# Fitting a minibinder to a sulfur carrier protein

The surface this binder covers is an exposed stretch of β-sheet, where a tryptophan and two phenylalanines lie among polar and charged side chains, bordered by loops and a short helix. It belongs to the molybdopterin synthase sulfur carrier subunit from Acidobacteriota. Every structure here is modelled, and every outcome is a prediction drawn from the computed interface, not a measurement.

Target sequence: MIKVWMHQMFLAGSKKADSDLGLETDSELSLGQLLEEVCEGDEALLFKLMDEQKNLRPHVNIFIGTKNCRGLGGIDSNVSSGDEVSIFPSLSGG

Starting minibinder, 65 residues: SPDTPDERQGKAMLKFLKTMENIKKGEASKKEVEDIIKELFAAFSEEEAQLLVDDLMAELEKAAQ

Folding the sequences together gives this model.
């Protein structure tokens, strides 16, 4: 399982009520694929995280374990079973 | 060598997530909660840290019911 935690500010107005999300997988995914999977059925939520060109929005801060995804490959960063992903707003200009 | 700002934030986030899990289980100590609040304000801007603390406090309130 990939554990995903999403700050409740993103969930405001969403059909999802729980900040704790997750994905059972045996394979490695890109971060962009992970976001599409955990937001499946809620395109408005996905659009808060990525634009229509699948670029990560500037105010969205994502850590894969202890590493900021922007210091890795951004939405192309790899995630796999056992990873913990956190998603929250950033004002630091990240 | 000392952590970079991003590494400090990432470490704080993992501890935050563990504390949230412990709160849901009824296993978080008062000291653990106080420690993570201090660490969040040390690692993030005041506004960002407050957003995370708000979620932490909401989880504590939920667990107390």
């Amino acid at each position: 399982m990939i554990k995903v935690w999403m700050h409740q500010m993103f969930l405001a107005g969403s059909k999802k009520a729980d900040s704790d999300l997750g994905l059972e997988t045996d394979s490695e995914l890109s971060l962009g694929q992970l976001l599409e999977e955990v937001c499946e059925g809620d395109e408005a939520l996905l659009f808060k995280l990525m634009d229509e060109q699948k670029n990560l929005r500037p105010h969205v801060n994502i850590f894969i374990g202890t590493k900021n995804c922007r210091g890795l490959g951004g939405i192309d960063s790899n995630v796999s079973s056992g990873d913990e992903v956190s998603i929250f707003p950033s004002l630091s200009g990240g | 060598s000392p952590d970079t700002p991003d590494e400090r934030q990432g470490k704080a986030m993992l501890k935050f997530l563990k504390t949230m899990e412990n709160i849901k289980k009824g296993e978080a100590s008062k000291k653990e909660v106080e420690d993570i609040i201090k660490e969040l304000f040390a690692a993030f801007s005041e506004e960002e840290a407050q957003l995370l603390v708000d979620d932490l406090m909401a989880e504590l309130e939920k667990a107390a019911q």

The binder meets this surface mainly with its first and third helices. Its Met13, Phe16, Leu17 and Leu52 gather around target Trp5, while its Glu48 hydrogen-bonds to the target loop carrying Ser90. Each trial makes one or more substitutions in the running best, initially this starting design, and is compared with it.

## 1. G10A

G10A, in the first helix, is predicted to be severely damaging. Binder Gly10 only grazes target Phe63, Gly65 and Thr66, yet with alanine there the binder has no reliable placement on the target. Glycine lacks a side chain, so the helix may lie too close to accommodate even a methyl group.

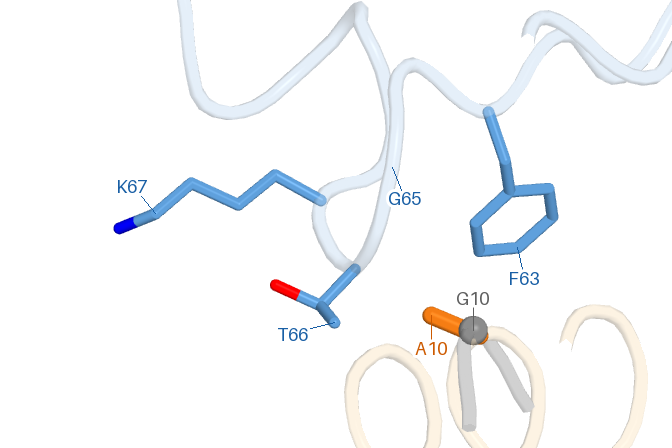
G10A beside target Phe63, Gly65 and Thr66, with the old side chain in gray, the new one in orange and target residues in blue. In every panel, a dashed line is a polar contact in that particular model; the description keeps to bonds found in a majority of the models.

## 2. M13F/M20W/E48S

With M13F/M20W/E48S, computed binding goes down sharply. In the starting binder, Met13 rests against target Trp5 and Phe88, Met20 brushes that tryptophan, and Glu48 hydrogen-bonds to target Ser90 and the backbone of Leu91. Rigid rings could crowd the aromatic patch, and serine could fall short of the loop, but the modelled complex is too uncertain to show either.

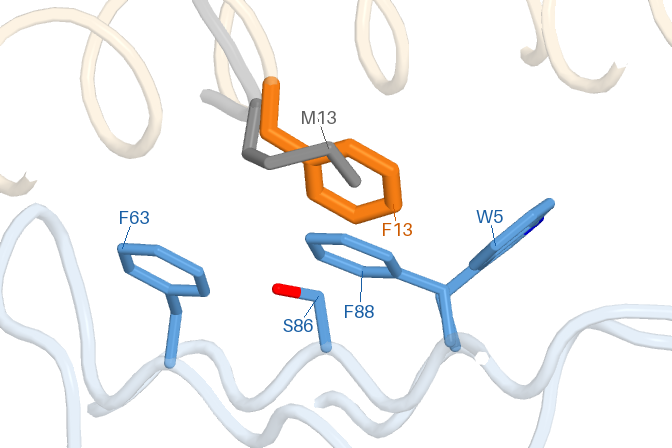
M13F among target Trp5, Phe63, Ser86 and Phe88.

## 3. L14N/K24H/E48H

L14N/K24H/E48H is predicted to diminish binding greatly. It replaces a leucine lying against target Gly65, Thr66 and Glu84, a lysine paired with target Asp20, and the glutamate bonded to target Ser90. No dependable arrangement emerges. Lost nonpolar surface and lost charges could both contribute, and the trial cannot separate them.

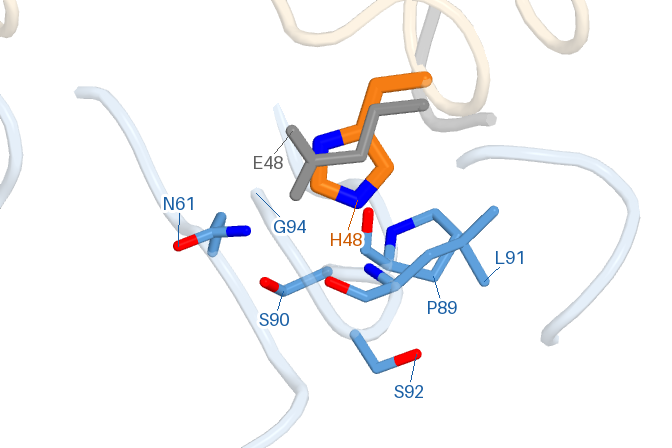
E48H near target Asn61, Ser90, Leu91 and Ser92.

## 4. E47Q

E47Q, in the third helix, is predicted to be tolerated, with little change in binding. Glutamine leans on target Leu91 as glutamate does, suggesting that this contact needs no charge. Elsewhere, binder Glu7 gains a salt bridge to target Lys67, and binder Asp55 loses its hydrogen bond to the backbone of target Gln8. The starting design remains the running best.

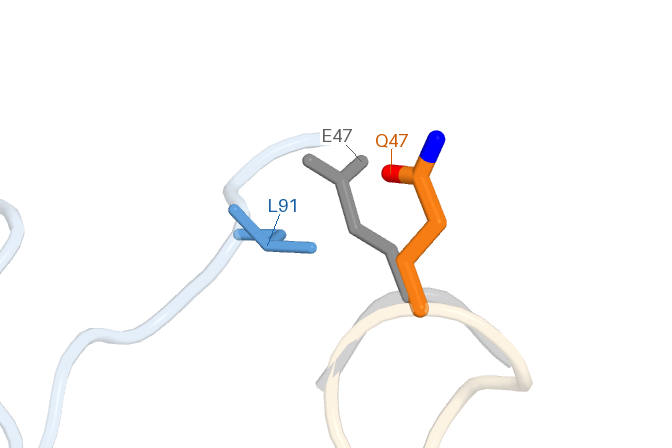
E47Q next to target Leu91.

## 5. D6N/F44Y/E47Q

Computed binding holds about level with D6N/F44Y/E47Q. Binder Asn6 keeps the contact with target Asn68, and binder Tyr44, in a loop, stays against target Phe88, as suits such conservative replacements. Binder Gln47 now only skims target Leu91. Other contacts come and go, including the loss of the salt bridge between binder Glu21 and target Lys3. These substitutions are not kept.

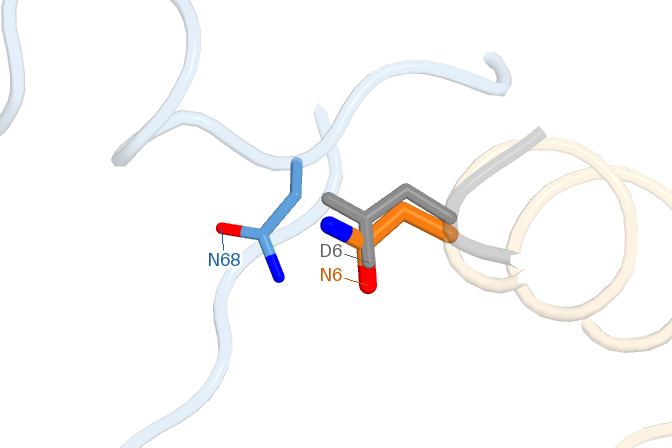
D6N next to target Asn68.

## 6. E59R

E59R, in the third helix, is predicted to boost binding greatly. Binder Glu59 has no steady partner, whereas arginine forms a salt bridge with target Asp20. The likely benefit comes from replacing a negative charge near that aspartate with a long, positive side chain that can reach it.

The first helix also adjusts: binder Met13 trades target Trp5 for Phe63, binder Leu17 reaches target Ser86, and binder Met20 settles against target Trp5. This variant becomes the running best.

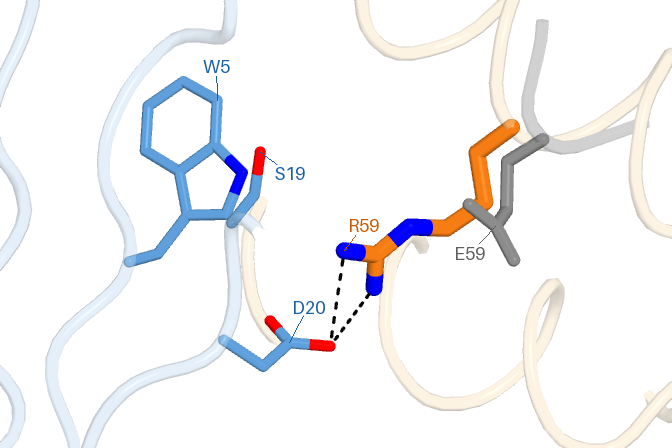
E59R with target Trp5, Ser19 and Asp20.

## 7. A58L

Adding A58L leaves predicted binding essentially unchanged. Alanine at this third-helix position scarcely reaches target Gln8, while the longer leucine sits against it. Nonpolar contact with a polar side chain apparently adds little, and the running best stays as it is.

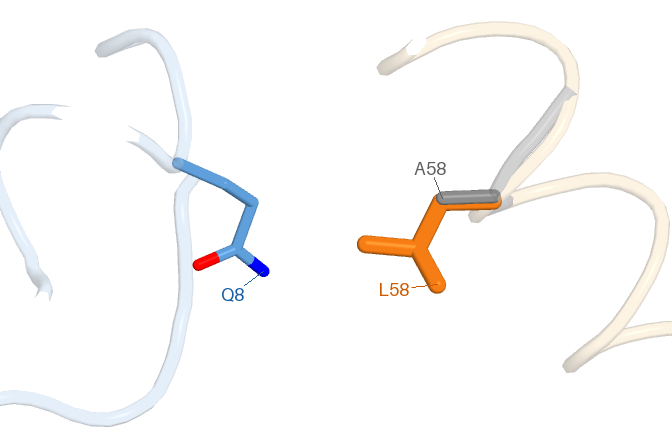
A58L beside target Gln8.

## 8. G10M/L17G/E48T

G10M/L17G/E48T is predicted to be highly damaging, and the binder's position becomes uncertain. Methionine adds bulk near target Phe63 and Thr66. Glycine removes the side chain covering target Trp5 and Ser86 and may loosen the first helix, while threonine may be too short to keep the hydrogen bond to target Ser90. Any of these could be responsible.

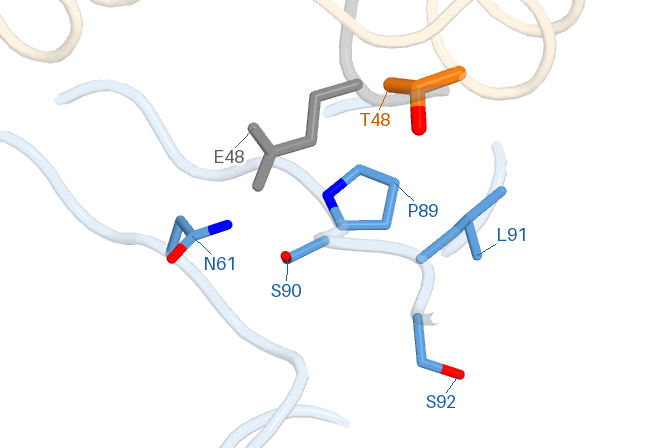
E48T near target Asn61, Ser90, Leu91 and Ser92.

## 9. A42S/D55A/A58L

With A42S/D55A/A58L, computed binding goes up. Binder position 42, in the second helix, has no lasting target contact before or after. In the third helix, Asp55 lies against target Trp5, His7 and Gln8, hydrogen-bonding to the histidine and the glutamine's backbone; alanine keeps only the tryptophan contact. Binder Leu58 meets target Gln8, binder Asp54 gains a backbone hydrogen bond with that same residue, and binder Met13 adds target Trp5 and Ser86.

Alanine favors helices and may avoid the cost of partly burying a charge. Still, D55A is not tested alone, and A58L alone is neutral, so the gain belongs to the combination. All three substitutions enter the running best.

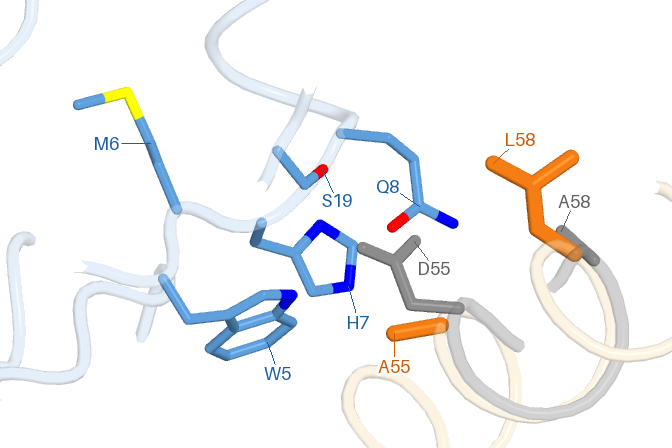
D55A and A58L with target Trp5, His7 and Gln8.

## 10. E47A

E47A makes no appreciable difference to computed binding. Alanine gives up the glutamate's contact with target Leu91, and binder Met13 slips off target Trp5. The Leu91 contact therefore looks dispensable. The running best retains Glu47.

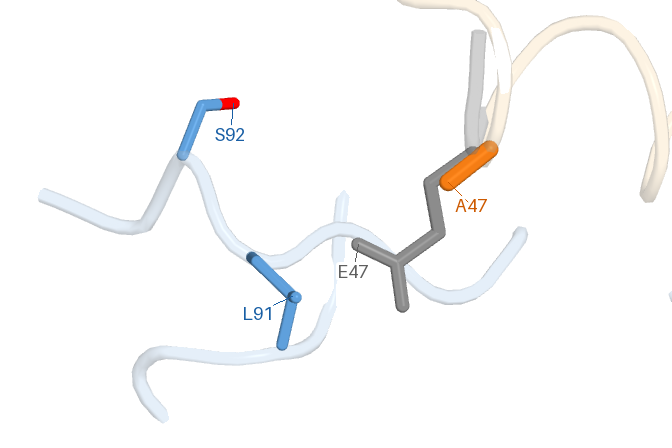
E47A near target Leu91 and Ser92.

## 11. K11H

K11H, in the first helix, is predicted to be tolerated, without a gain. Binder Lys11 just brushes target Thr66, and histidine finds no steady partner, which fits a peripheral position. Binder Met13 loses contact with target Trp5 and Ser86 at no evident cost. The substitution is not carried forward.

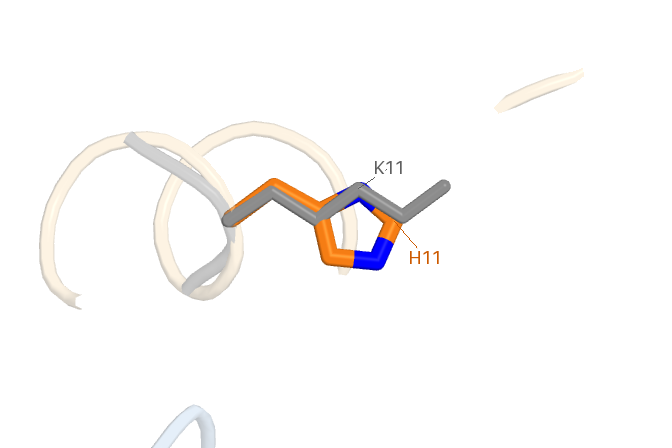
K11H, with no target residue close enough to be drawn.

## 12. G10N

Computed binding goes down steeply with G10N. Asparagine presses against target Thr66, where glycine makes only glancing contact with that residue and Phe63. Meanwhile, binder Gln9 leaves target Phe63, and binder Met13 leaves target Trp5 and Ser86. Together with G10A, this suggests that a side chain here, whether polar or nonpolar, keeps the first helix from seating closely.

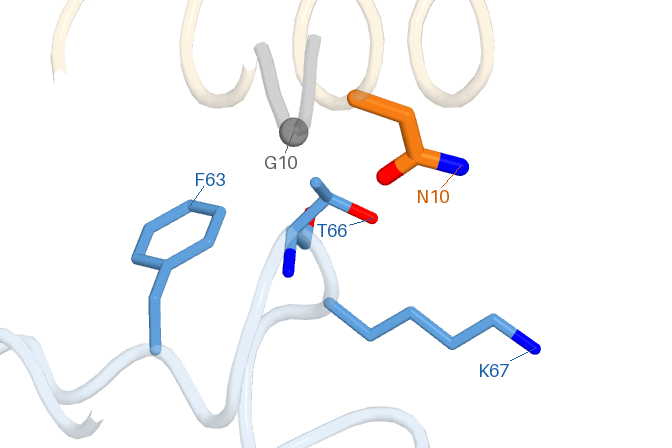
G10N beside target Phe63, Thr66 and Lys67.

## 13. G10N/K24I/E48L

G10N/K24I/E48L is predicted to diminish binding severely, and no convincing complex results. The new hydrophobic side chains cannot reproduce binder Lys24's salt bridge to target Asp20 or binder Glu48's hydrogen bonds to target Ser90 and Ser92. However, G10N causes a large predicted loss by itself, so their own cost remains unknown.

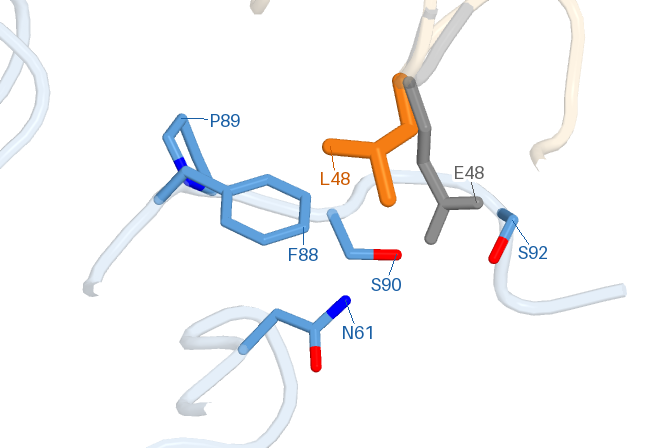
E48L, laid onto the earlier design's pose, near target Phe88, Ser90 and Ser92.

## 14. G10Y/M13S/L17Y

G10Y/M13S/L17Y, all in the first helix, is predicted to be very damaging. A large ring replaces binder Gly10, serine shortens the side chain spanning target Trp5, Phe63, Ser86 and Phe88, and another ring replaces the leucine over target Trp5 and Ser86. Crowding next to a cavity is a plausible explanation, though the binder cannot be placed reliably enough to confirm it.

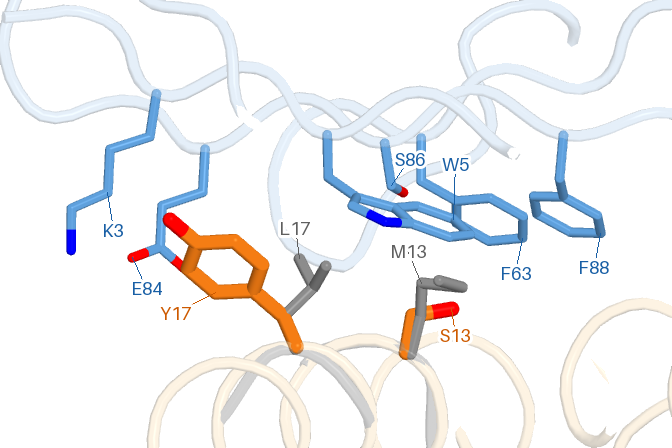
M13S and L17Y, laid onto the earlier design's pose, with target Trp5, Phe63, Ser86 and Phe88.

## 15. R59H

R59H sends computed binding far down. The salt bridge to target Asp20 disappears, and histidine, shorter and mostly uncharged at neutral pH, makes no stable contact in its place. Binder Asp54 also loses its backbone hydrogen bond with target Gln8, and binder Met13 parts from target Trp5 and Ser86. With both glutamate and histidine faring much worse than arginine, reach and positive charge seem important here.

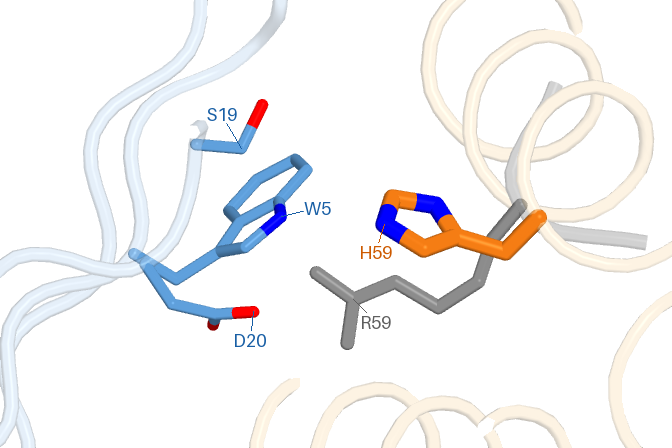
R59H with target Trp5, Ser19 and Asp20.

## 16. A55L

A55L is predicted to diminish binding greatly. Leucine touches target Trp5, His7 and Gln8, where alanine touches only the tryptophan, and contacts appear elsewhere with target Asn68, Glu84 and Leu91. Yet binder Met13 loses target Phe63 and Ser86, and binder Leu17 also leaves that serine. The larger side chain may tilt the binder away from its fit on the sheet, so added contacts need not mean a better interface.

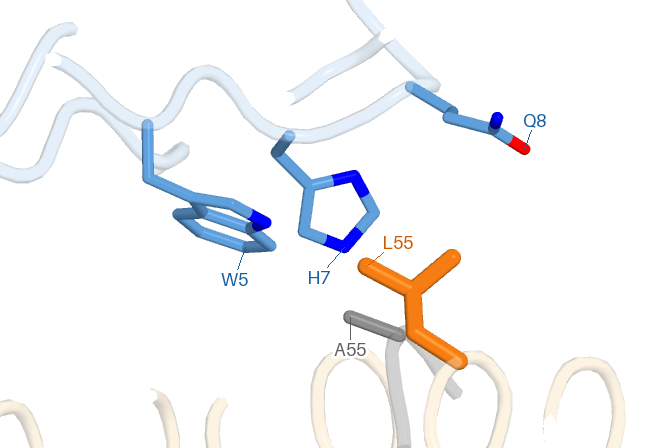
A55L against target Trp5, His7 and Gln8.

## 17. E47R

E47R is predicted to be tolerated, leaving binding about where it is. Arginine hardly reaches target Leu91, against which the glutamate rests. Even reversing the charge has little effect, consistent with an exposed position at the rim. The running best is unchanged.

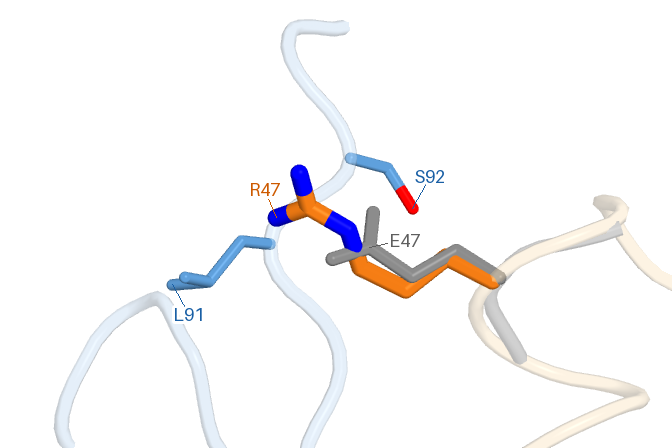
E47R near target Leu91 and Ser92.

## What this target wants from a binder

The best design overall carries A42S/D55A/A58L/E59R. It is predicted to bind far better than the starting design, and its interface is modelled with confidence.

Final sequence: SPDTPDERQGKAMLKFLKTMENIKKGEASKKEVEDIIKELFSAFSEEEAQLLVDALMLRLEKAAQ

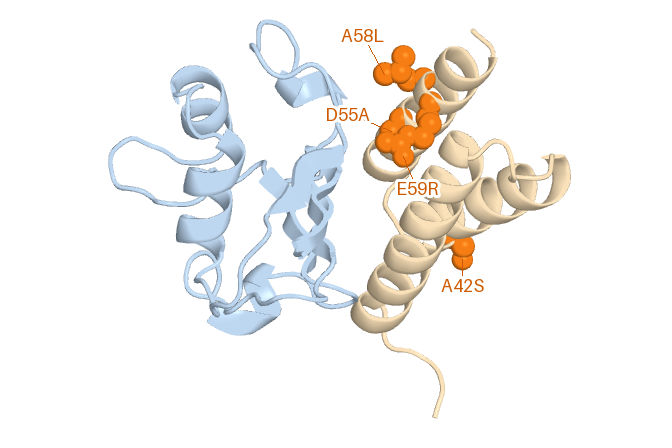
The final complex, with the target in pale blue, the binder in pale orange and side chains that differ from the start as orange spheres.

The predictions favor a hydrophobic face over target Trp5, Phe63 and Phe88, supplied by binder Met13, Phe16, Leu17, Met20, Phe44 and Leu52, with binder Leu51 alongside on target His7, Met9 and Pro89. Around it, binder Glu48 hydrogen-bonds to target Ser90 and Ser92, and binder Lys24 pairs with target Asp20. These contacts look worth preserving, although no single substitution isolates their value.

The clearest predicted preferences are for glycine at binder position 10, where the helix passes target Phe63 and Thr66, and a long, positive arginine at position 59, facing target Asp20. Binder position 55 does best with a small alanine, introduced together with Ser42 and Leu58, while position 47 accepts acidic, neutral and basic side chains alike. The predictions argue against adding a side chain at position 10, placing a bulky leucine at position 55, or giving up the salt bridge at position 59.